# Side-chain swaps in a minibinder against an Oscillospiraceae DUF1492 protein

The binder covered a mostly helical surface of a DUF1492 domain-containing protein from Oscillospiraceae, where lysines and arginines lay among aromatic and aliphatic side chains. All structures and outcomes here were in silico predictions, with binding judged from a modelled interface and never measured.

Target: MNEEKHYDVEAVKQRLIDLRDLRREIENQSERLERLETKLVGVGAQALTDMPKSPSPSNDRISDLMQQKFDLEEDIRATLEHRRRERMFFEKIIRRLKHSDERAVIRSRYLDGASWGDVVDLLYGDEEDLLEREDMYRKRVFKLHGRALLSMAQYIEDNGLMWNPDDYDETE

Starting 70-residue binder: SLTFAEKLLLNADAIIEVAEELGIDHDGKSKEELIDEIEDKVFAPPAESDDEDAAFSSVGSRLISKVMNQ

Here is the predicted structure of the unmutated complex.
């Protein structure tokens, strides 16, 4: 019995975008952590100038900031682990792409977070006519990107891989 | 598995049909030229979007599915 295949290219693309966004989220969380650490140094230095053991606004603030720091560190750890699993999932699929330029487009765009301009420069930066024909080279990159996404979607569907672990249908 | 381009190469009627839906003039063009122009339009980001990660056009998505499932 022939089964009609559904190659969900947009699902693959959205999952790659989500992976790229995790990198930005980690950077933002790390910046927040640095700001909390700076606040803790300042509040800690001020608390050392007065030494009562009774509860004070400075001691409550130190305790509150320490709790925020701990929670943020745990969030960063969880996000890093999620990103690691997603990168490993996609690296296995990207390795199946036969064309090296297709692999370079997907890796640079989604794993390295490059702009489309940077992707064009990666593939065609050495071309003498790049400035004259940038639109042509941009179209080539978008074709490589589309071909890569479709090939990845075919591989996922043909091998029964999970699109979304929480939403994937069971197969025996 | 056959790629999008490979499926088009094996079905000349599909090339013409898809080209016409995309508004591509197919007179005097080789199969390879037509497939290249089809891919240019199908895989292009939407022209009206300021989001370079925007979805493929609805026409492009439909044509990809049509070609890949024949």
């Amino acid at each position: 019995m022939n089964e009609e295949k559904h190659y969900d290219v947009e699902a693959v693309k959205q999952r790659l975008i989500d992976l790229r966004d995790l990198r930005r989220e980690i950077e933002n969380q790390s910046e927040r952590l640095e700001r909390l650490e700076t606040k803790l140094v300042g509040v800690g230095a001020q608390a050392l100038t007065d030494m009562p053991k009774s509860p004070s606004p400075s001691n409550d603030r130190i305790s509150d900031l320490m709790q925020q720091k701990f929670d943020l560190e745990e969030d960063i750890r969880a996000t890093l682990e999620h990103r690691r699993r997603e990168r490993m999932f996609f690296e296995k699929i990207i390795r199946r792409l036969k064309h090296s330029d297709e692999r370079a487009v997907i890796r640079s765009r989604y794993l390295d977070g490059a702009s489309w301009g940077d992707v064009v420069d990666l593939l065609y930066g050495d071309e003498e006519d790049l400035l004259e024909r940038e639109d042509m080279y941009r179209k080539r990159v978008f074709k490589l990107h589309g071909r890569a996404l479709l090939s990845m979607a075919q591989y996922i569907e043909d091998n029964g891989l999970m699109w979304n672990p929480d939403d994937y249908d069971e197969t025996e | 598995s056959l790629t999008f381009a490979e499926k088009l190469l094996l079905n000349a009627d599909a090339i013409i049909e898809v080209a016409e839906e995309l508004g591509i003039d197919h007179d005097g063009k080789s199969k390879e030229e037509l497939i290249d122009e089809i891919e240019d339009k199908v895989f292009a980001p939407p022209a009206e979007s300021d989001d370079e990660d925007a979805a493929f056009s609805s026409v492009g998505s439909r044509l990809i599915s049509k070609v890949m499932n024949q």

Each design was made from the current lead, initially this starting sequence, and compared with it. Every swap was in the binder.

## Helix 3 and the long loop after it

The first design, A44L+A54S, changed two loop residues. A44 had no steady target contact, and A54 made a backbone hydrogen bond to the target's K13. The calculation strongly disfavored the pair. L44 packed against the target's K139 and F142, and S54 kept the backbone bond, so the contacts left the drop unexplained.

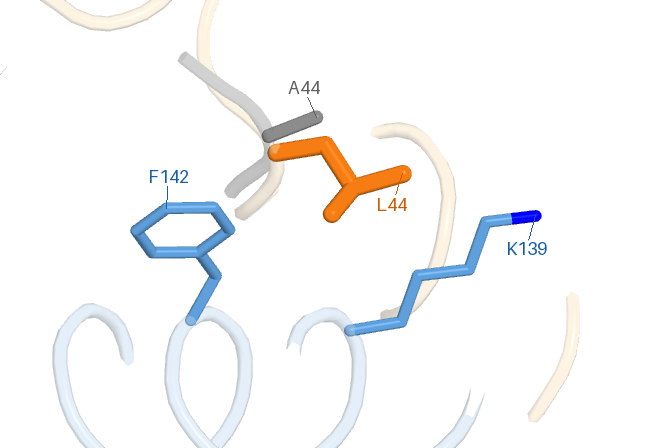
A44L beside the target's K139 and F142, with the old side chain in gray, the new one in orange and target residues in blue. Dashes in these pictures mark polar contacts in a single prediction; only those that persist from model to model count as bonds in the text.

Next came F43Q+D53I. In helix 3, F43 lay against the target's K143, G146 and R147, while the loop residue D53 touched target I17 and formed salt bridges with R20 and R109. This design was heavily disfavored, and the model could not place it reliably. Losing an aromatic surface or a paired charge could each have been responsible.

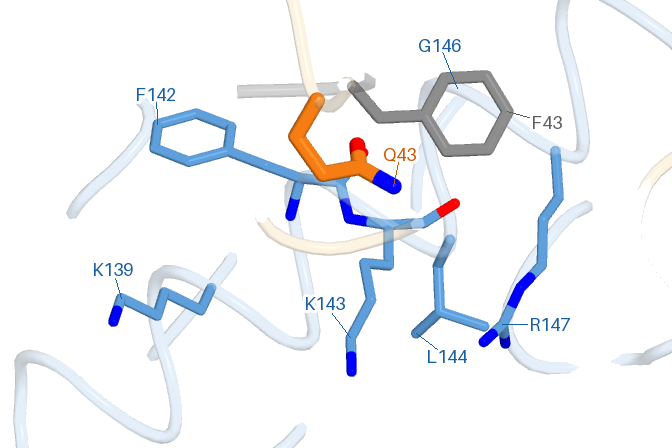
F43Q, with the variant laid onto the earlier pose, near target residues including K143, G146 and R147.

P45Y replaced a loop proline resting on the target's F142. The calculation was indifferent, and the lead stayed. Y45 reached target W116 as well as F142, and binder E52 gained a backbone hydrogen bond to target R109. There was apparently room for a ring, but no net benefit.

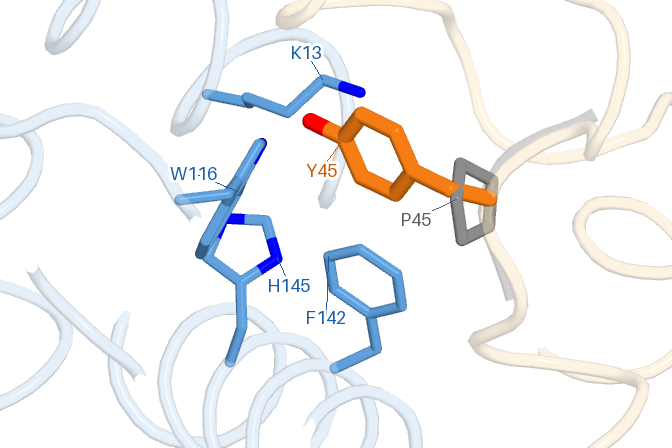
P45Y among the target's K13, W116, F142 and H145.

## Helix 4 and the neighboring loop

S61A+S65L changed two serines in helix 4. S61 only grazed the target's E10, and S65 had no lasting contact. The calculation favored this design, which became the current lead. L65 packed on target H6, while A61 made no steady contact. Elsewhere, binder F43 reached target L150 as F4 lost its packing there, and binder D51 paired with target K13 while nearing the like-charged E10. Added nonpolar contact and better helix propensity were both plausible reasons, though neither swap was tested alone.

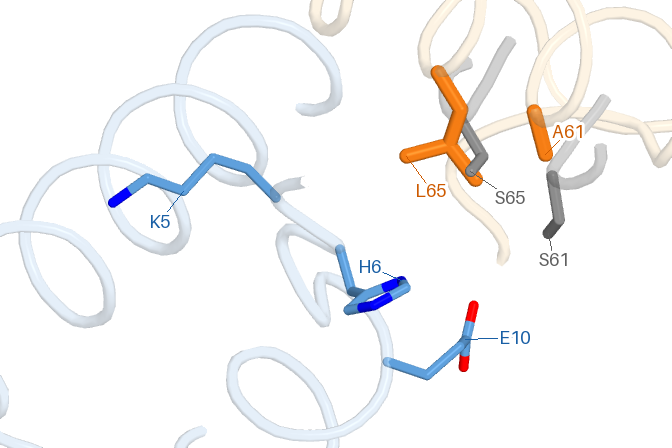
S65L and S61A with the target's K5, H6 and E10.

D53W+L65T altered that leucine on target H6 together with the loop aspartate. D53 now bridged the target's R20 and R109, hydrogen-bonded to K13 and Y110, and touched I17. The result was strongly disfavored. W53 only brushed K13, and T65 barely reached target residues 4 to 6. Tryptophan could not replace the charge pairing, a likely cost, although the smaller threonine may also have contributed.

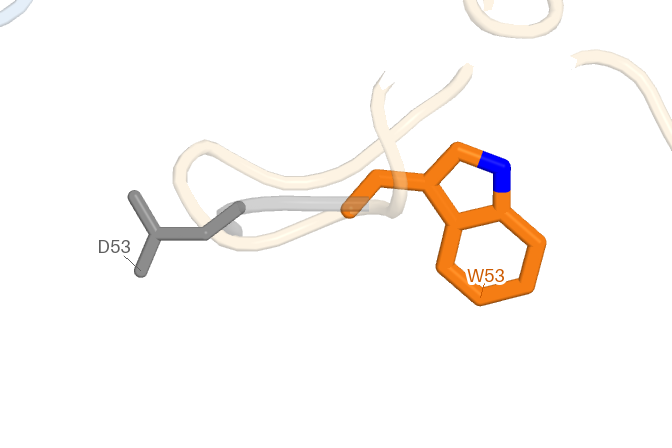
D53W, with the old binder laid onto the new pose and no target residue near enough to draw.

## Helices 3 and 4 across the central surface

F43Y added a hydroxyl to the ring lying on the target's K143, G146, R147 and L150. It was neither favored nor disfavored, and was not kept. The pose shifted, putting Y43 on F142, K143 and G146. Binder E39 and D40 gained salt bridges to target K143 and K139, respectively, while D36 lost its bridge to K143. The gains and losses seemed to cancel.

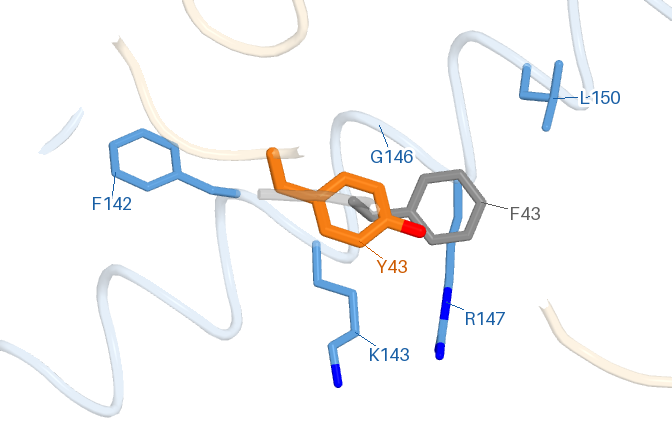
F43Y against the target's F142, K143, G146, R147 and L150.

V59E put a charge on a helix 4 position with no steady target contact. The calculation disfavored it by a wide margin. E59 found no partner either, yet the binder moved and its F43 came away from target R147. The valine may have supported the binder's own fold, which interface contacts would not reveal.

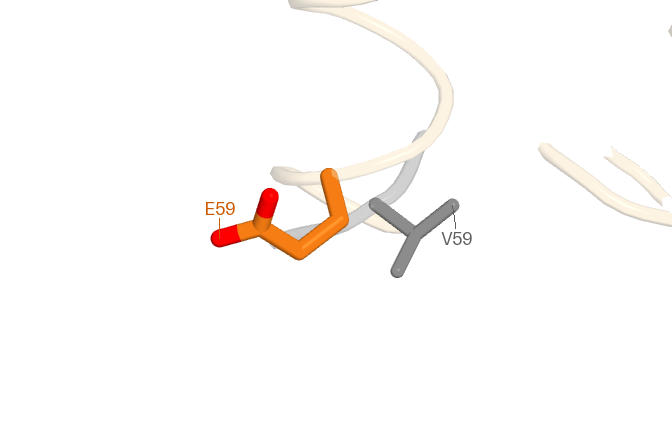
V59E, with the old binder laid onto the new pose and no target residue within drawing range.

E39R reversed the charge of a helix 3 residue that only lightly touched the target's K143 and R147. This single swap was sharply disfavored, and no dependable binding arrangement emerged. Arginine was probably repelled by those basic residues, suggesting that charge mattered even without close contact.

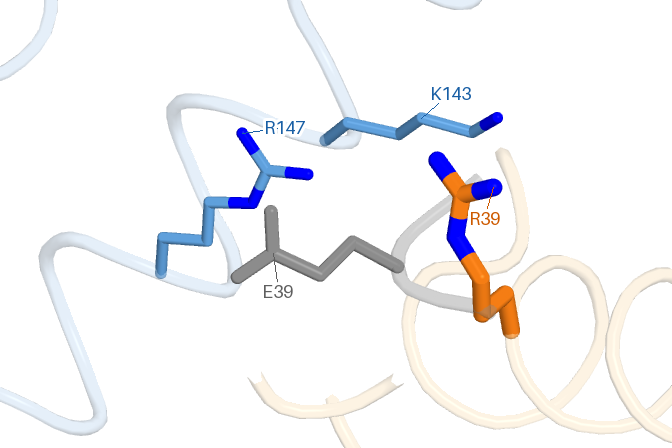
E39R facing the target's K143 and R147.

In P45I+V67L, the proline on target F142 changed along with a helix 4 valine that had no regular target contact. The calculation came down heavily against the pair. I45 still packed on F142 and L67 stayed off the target, but binder D51 and D53 lost interactions with target K13. Since tyrosine had been tolerated at 45, proline itself seemed dispensable. Isoleucine's branching or altered internal packing at 67 might have disturbed the loop.

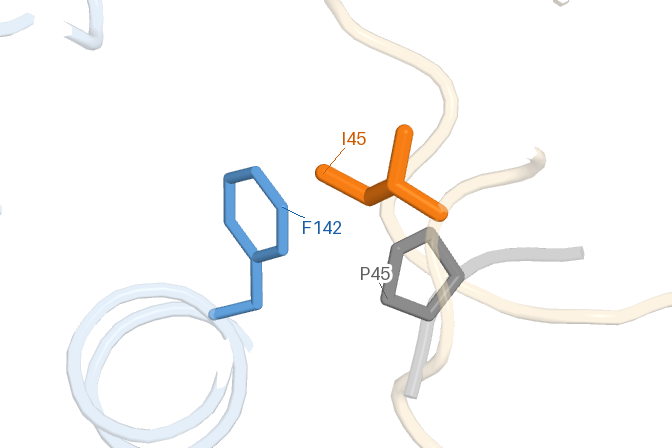
P45I next to the target's F142.

D53W+M68L again replaced the aspartate paired with target R20 and R109, this time alongside a helix 4 methionine packed on target Y7 and L150. It was strongly disfavored. In a shifted pose, W53 lay on target H145 and L68 had no stable contact. Every design lacking D53 had fared badly, pointing to its charge pairing, though each also carried another swap.

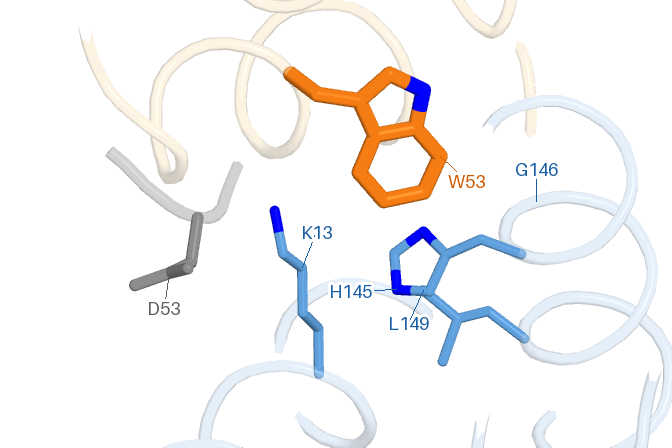
D53W, with the old binder laid onto the new pose, near the target's K13, H145, G146 and L149.

## The binder's N-terminal end and its partners

L2S+E39K changed L2, whose backbone hydrogen-bonded to target Q154, and the glutamate at the fringe of target K143 and R147. The calculation strongly disfavored it and settled on no trustworthy pose. The resemblance to E39R suggested that positive charge at 39 was enough to explain this, leaving the effect of L2S unknown.

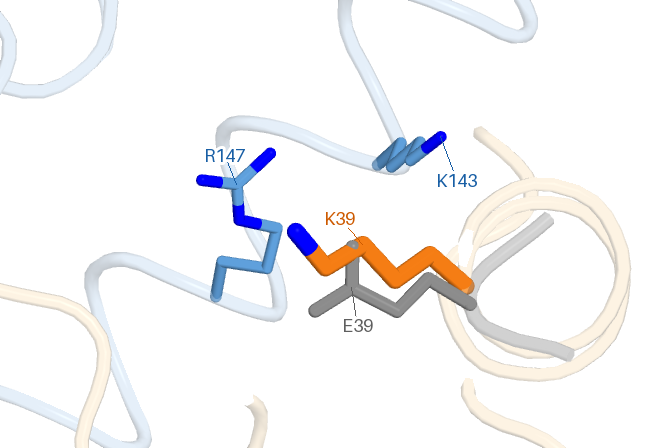
E39K, with the variant laid onto the earlier pose, beside the target's K143 and R147.

F4A+A44L trimmed a helix 1 phenylalanine that now just skimmed target L150 and enlarged the loop alanine that lacked a steady partner. This combination was favored and became the current lead. The pose shifted, with A4 packing on target Q154 and bonding to it through the backbone, and binder A5 reaching target R147. L44 covered target K139 and F142. Removing the ring may have let helix 1 sit closer. A44L had also been in the disfavored first design, so its partner swap or the background evidently mattered.

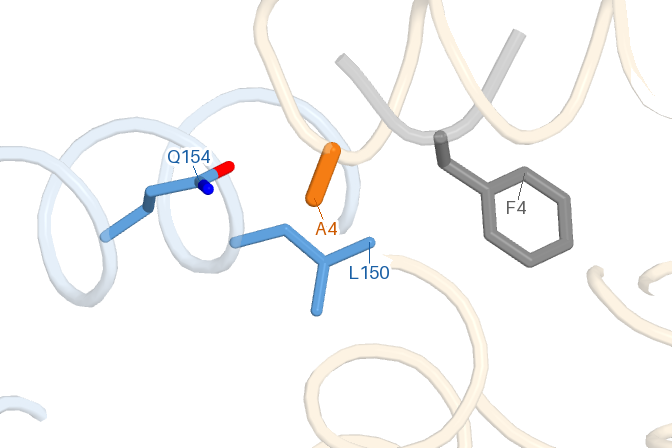
F4A near the target's L150 and Q154.

A5I then enlarged the helix 1 alanine resting on target R147. The calculation favored it, making it the current lead. I5 packed on both R147 and L150, and binder L65 gained contact with target Q154, although A4 lost its backbone bond there. Isoleucine likely covered more of the nonpolar patch formed by the leucine and the arginine's hydrocarbon stem.

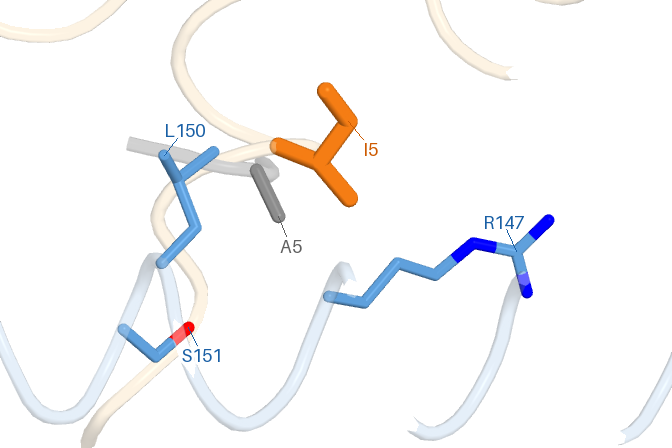
A5I with the target's R147, L150 and S151.

## The two ends of the binder

L2I+L65V changed L2, now barely in reach of target K98, and L65, which packed on target Y7, L150 and Q154. The pair was disfavored. I2 made a backbone bond to Q154, but V65 retained only Y7, and binder N69 lost contacts with Y7 and Q154. As with threonine earlier, a short, branched side chain at 65 probably lacked leucine's reach, though neither was tested alone.

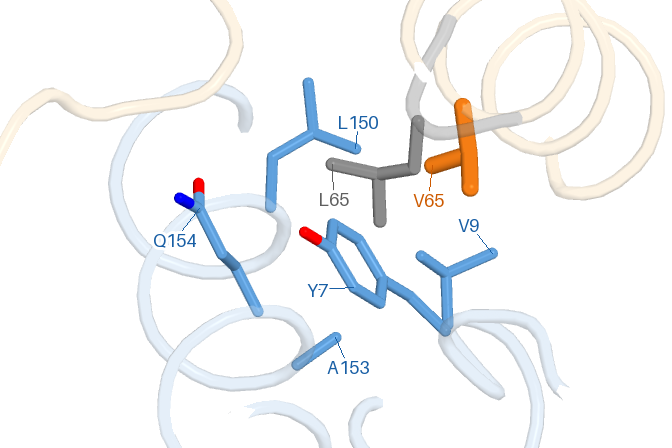
L65V among the target's Y7, V9, L150, A153 and Q154.

L2K+R62K replaced the same leucine near target K98 and a helix 4 arginine salt-bridged to target E10. The calculation had no real preference, so the lead stood. Both lysines made only glancing contacts, and the bridge was gone, suggesting that it contributed little here.

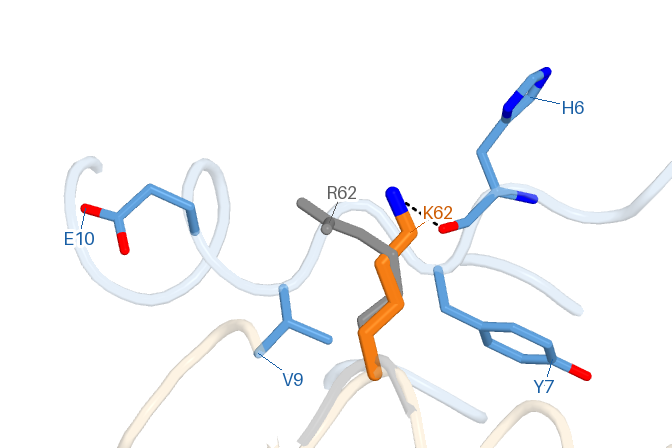
R62K near the target's H6, Y7, V9 and E10.

S1E changed the first residue, which hardly touched target K98. It came out level with the lead and was not adopted. E1 hydrogen-bonded to K98 through its backbone, while binder I5 lost contact with target R147. A probably mobile terminus seemed to gain little from the charge.

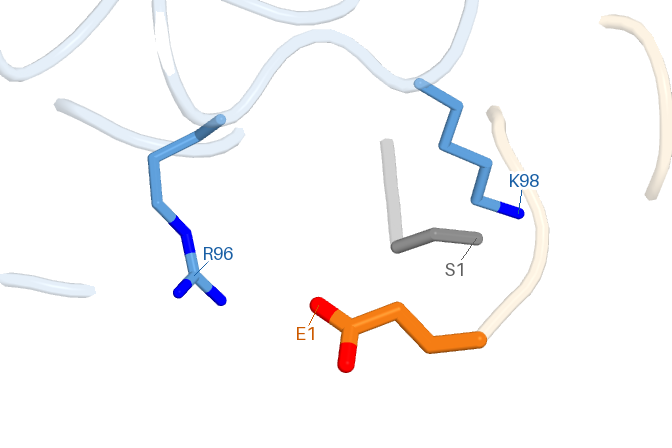
S1E, with the old binder laid onto the new pose, near the target's R96 and K98.

## The loop over F142 and W116

L44G+E52D shortened two loop side chains. L44 packed on target K139 and F142. E52 made backbone bonds to target R109 and W116, salt-bridged the former and packed on the latter. The calculation strongly disfavored the design. G44 had no steady contact, and D52 kept only the backbone bonds. Lost packing, shorter reach and glycine's flexibility could all have contributed.

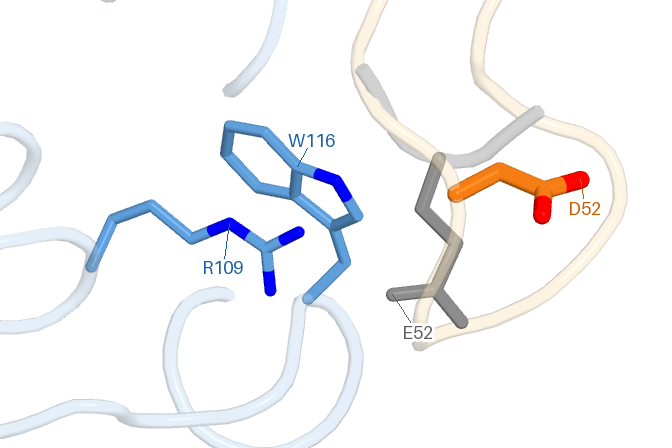
E52D beside the target's R109 and W116.

## What this target wants from a binder

The best design carried F4A+A5I+A44L+S61A+S65L. It had a confidently modelled interface and was strongly favored over the start.

Final binder: SLTAIEKLLLNADAIIEVAEELGIDHDGKSKEELIDEIEDKVFLPPAESDDEDAAFSSVGARLILKVMNQ

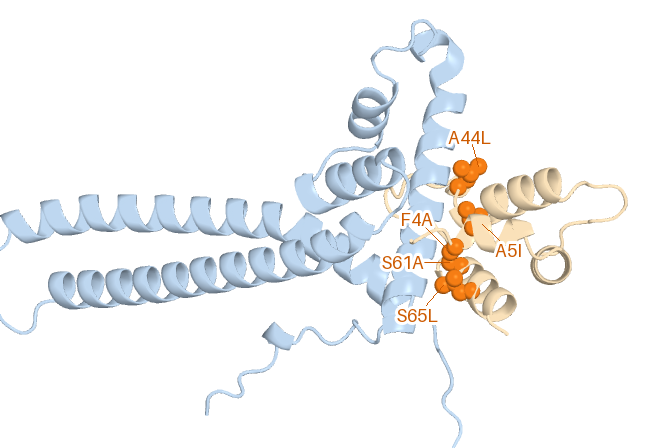
The whole final complex, with the target in pale blue, the binder in pale orange and side chains that differ from the start as orange spheres.

The predictions favored acidic side chains facing the target's basic ones: binder E39 near K143 and R147, D53 at R20 and R109, and probably a full-length glutamate at 52 for R109 and W116. Binder D36 and D40 also paired with target K143, but were never varied.

They also favored nonpolar packing between those charges: isoleucine at binder position 5 on target R147 and L150, an aromatic ring at 43 over G146, and leucine at 65 on Y7, L150 and Q154. Leucine at 44, on target K139 and F142, was favored in a design that also had alanine at 4. Binder positions 1, 2 and 62 tolerated the charged swaps tried.

The clearest things to avoid, by these predictions, were positive charge at 39 and glutamate at 59. With less certainty, because the swaps came in pairs, they also argued against hydrophobic replacements for D53 and shorter side chains at 52 and 65.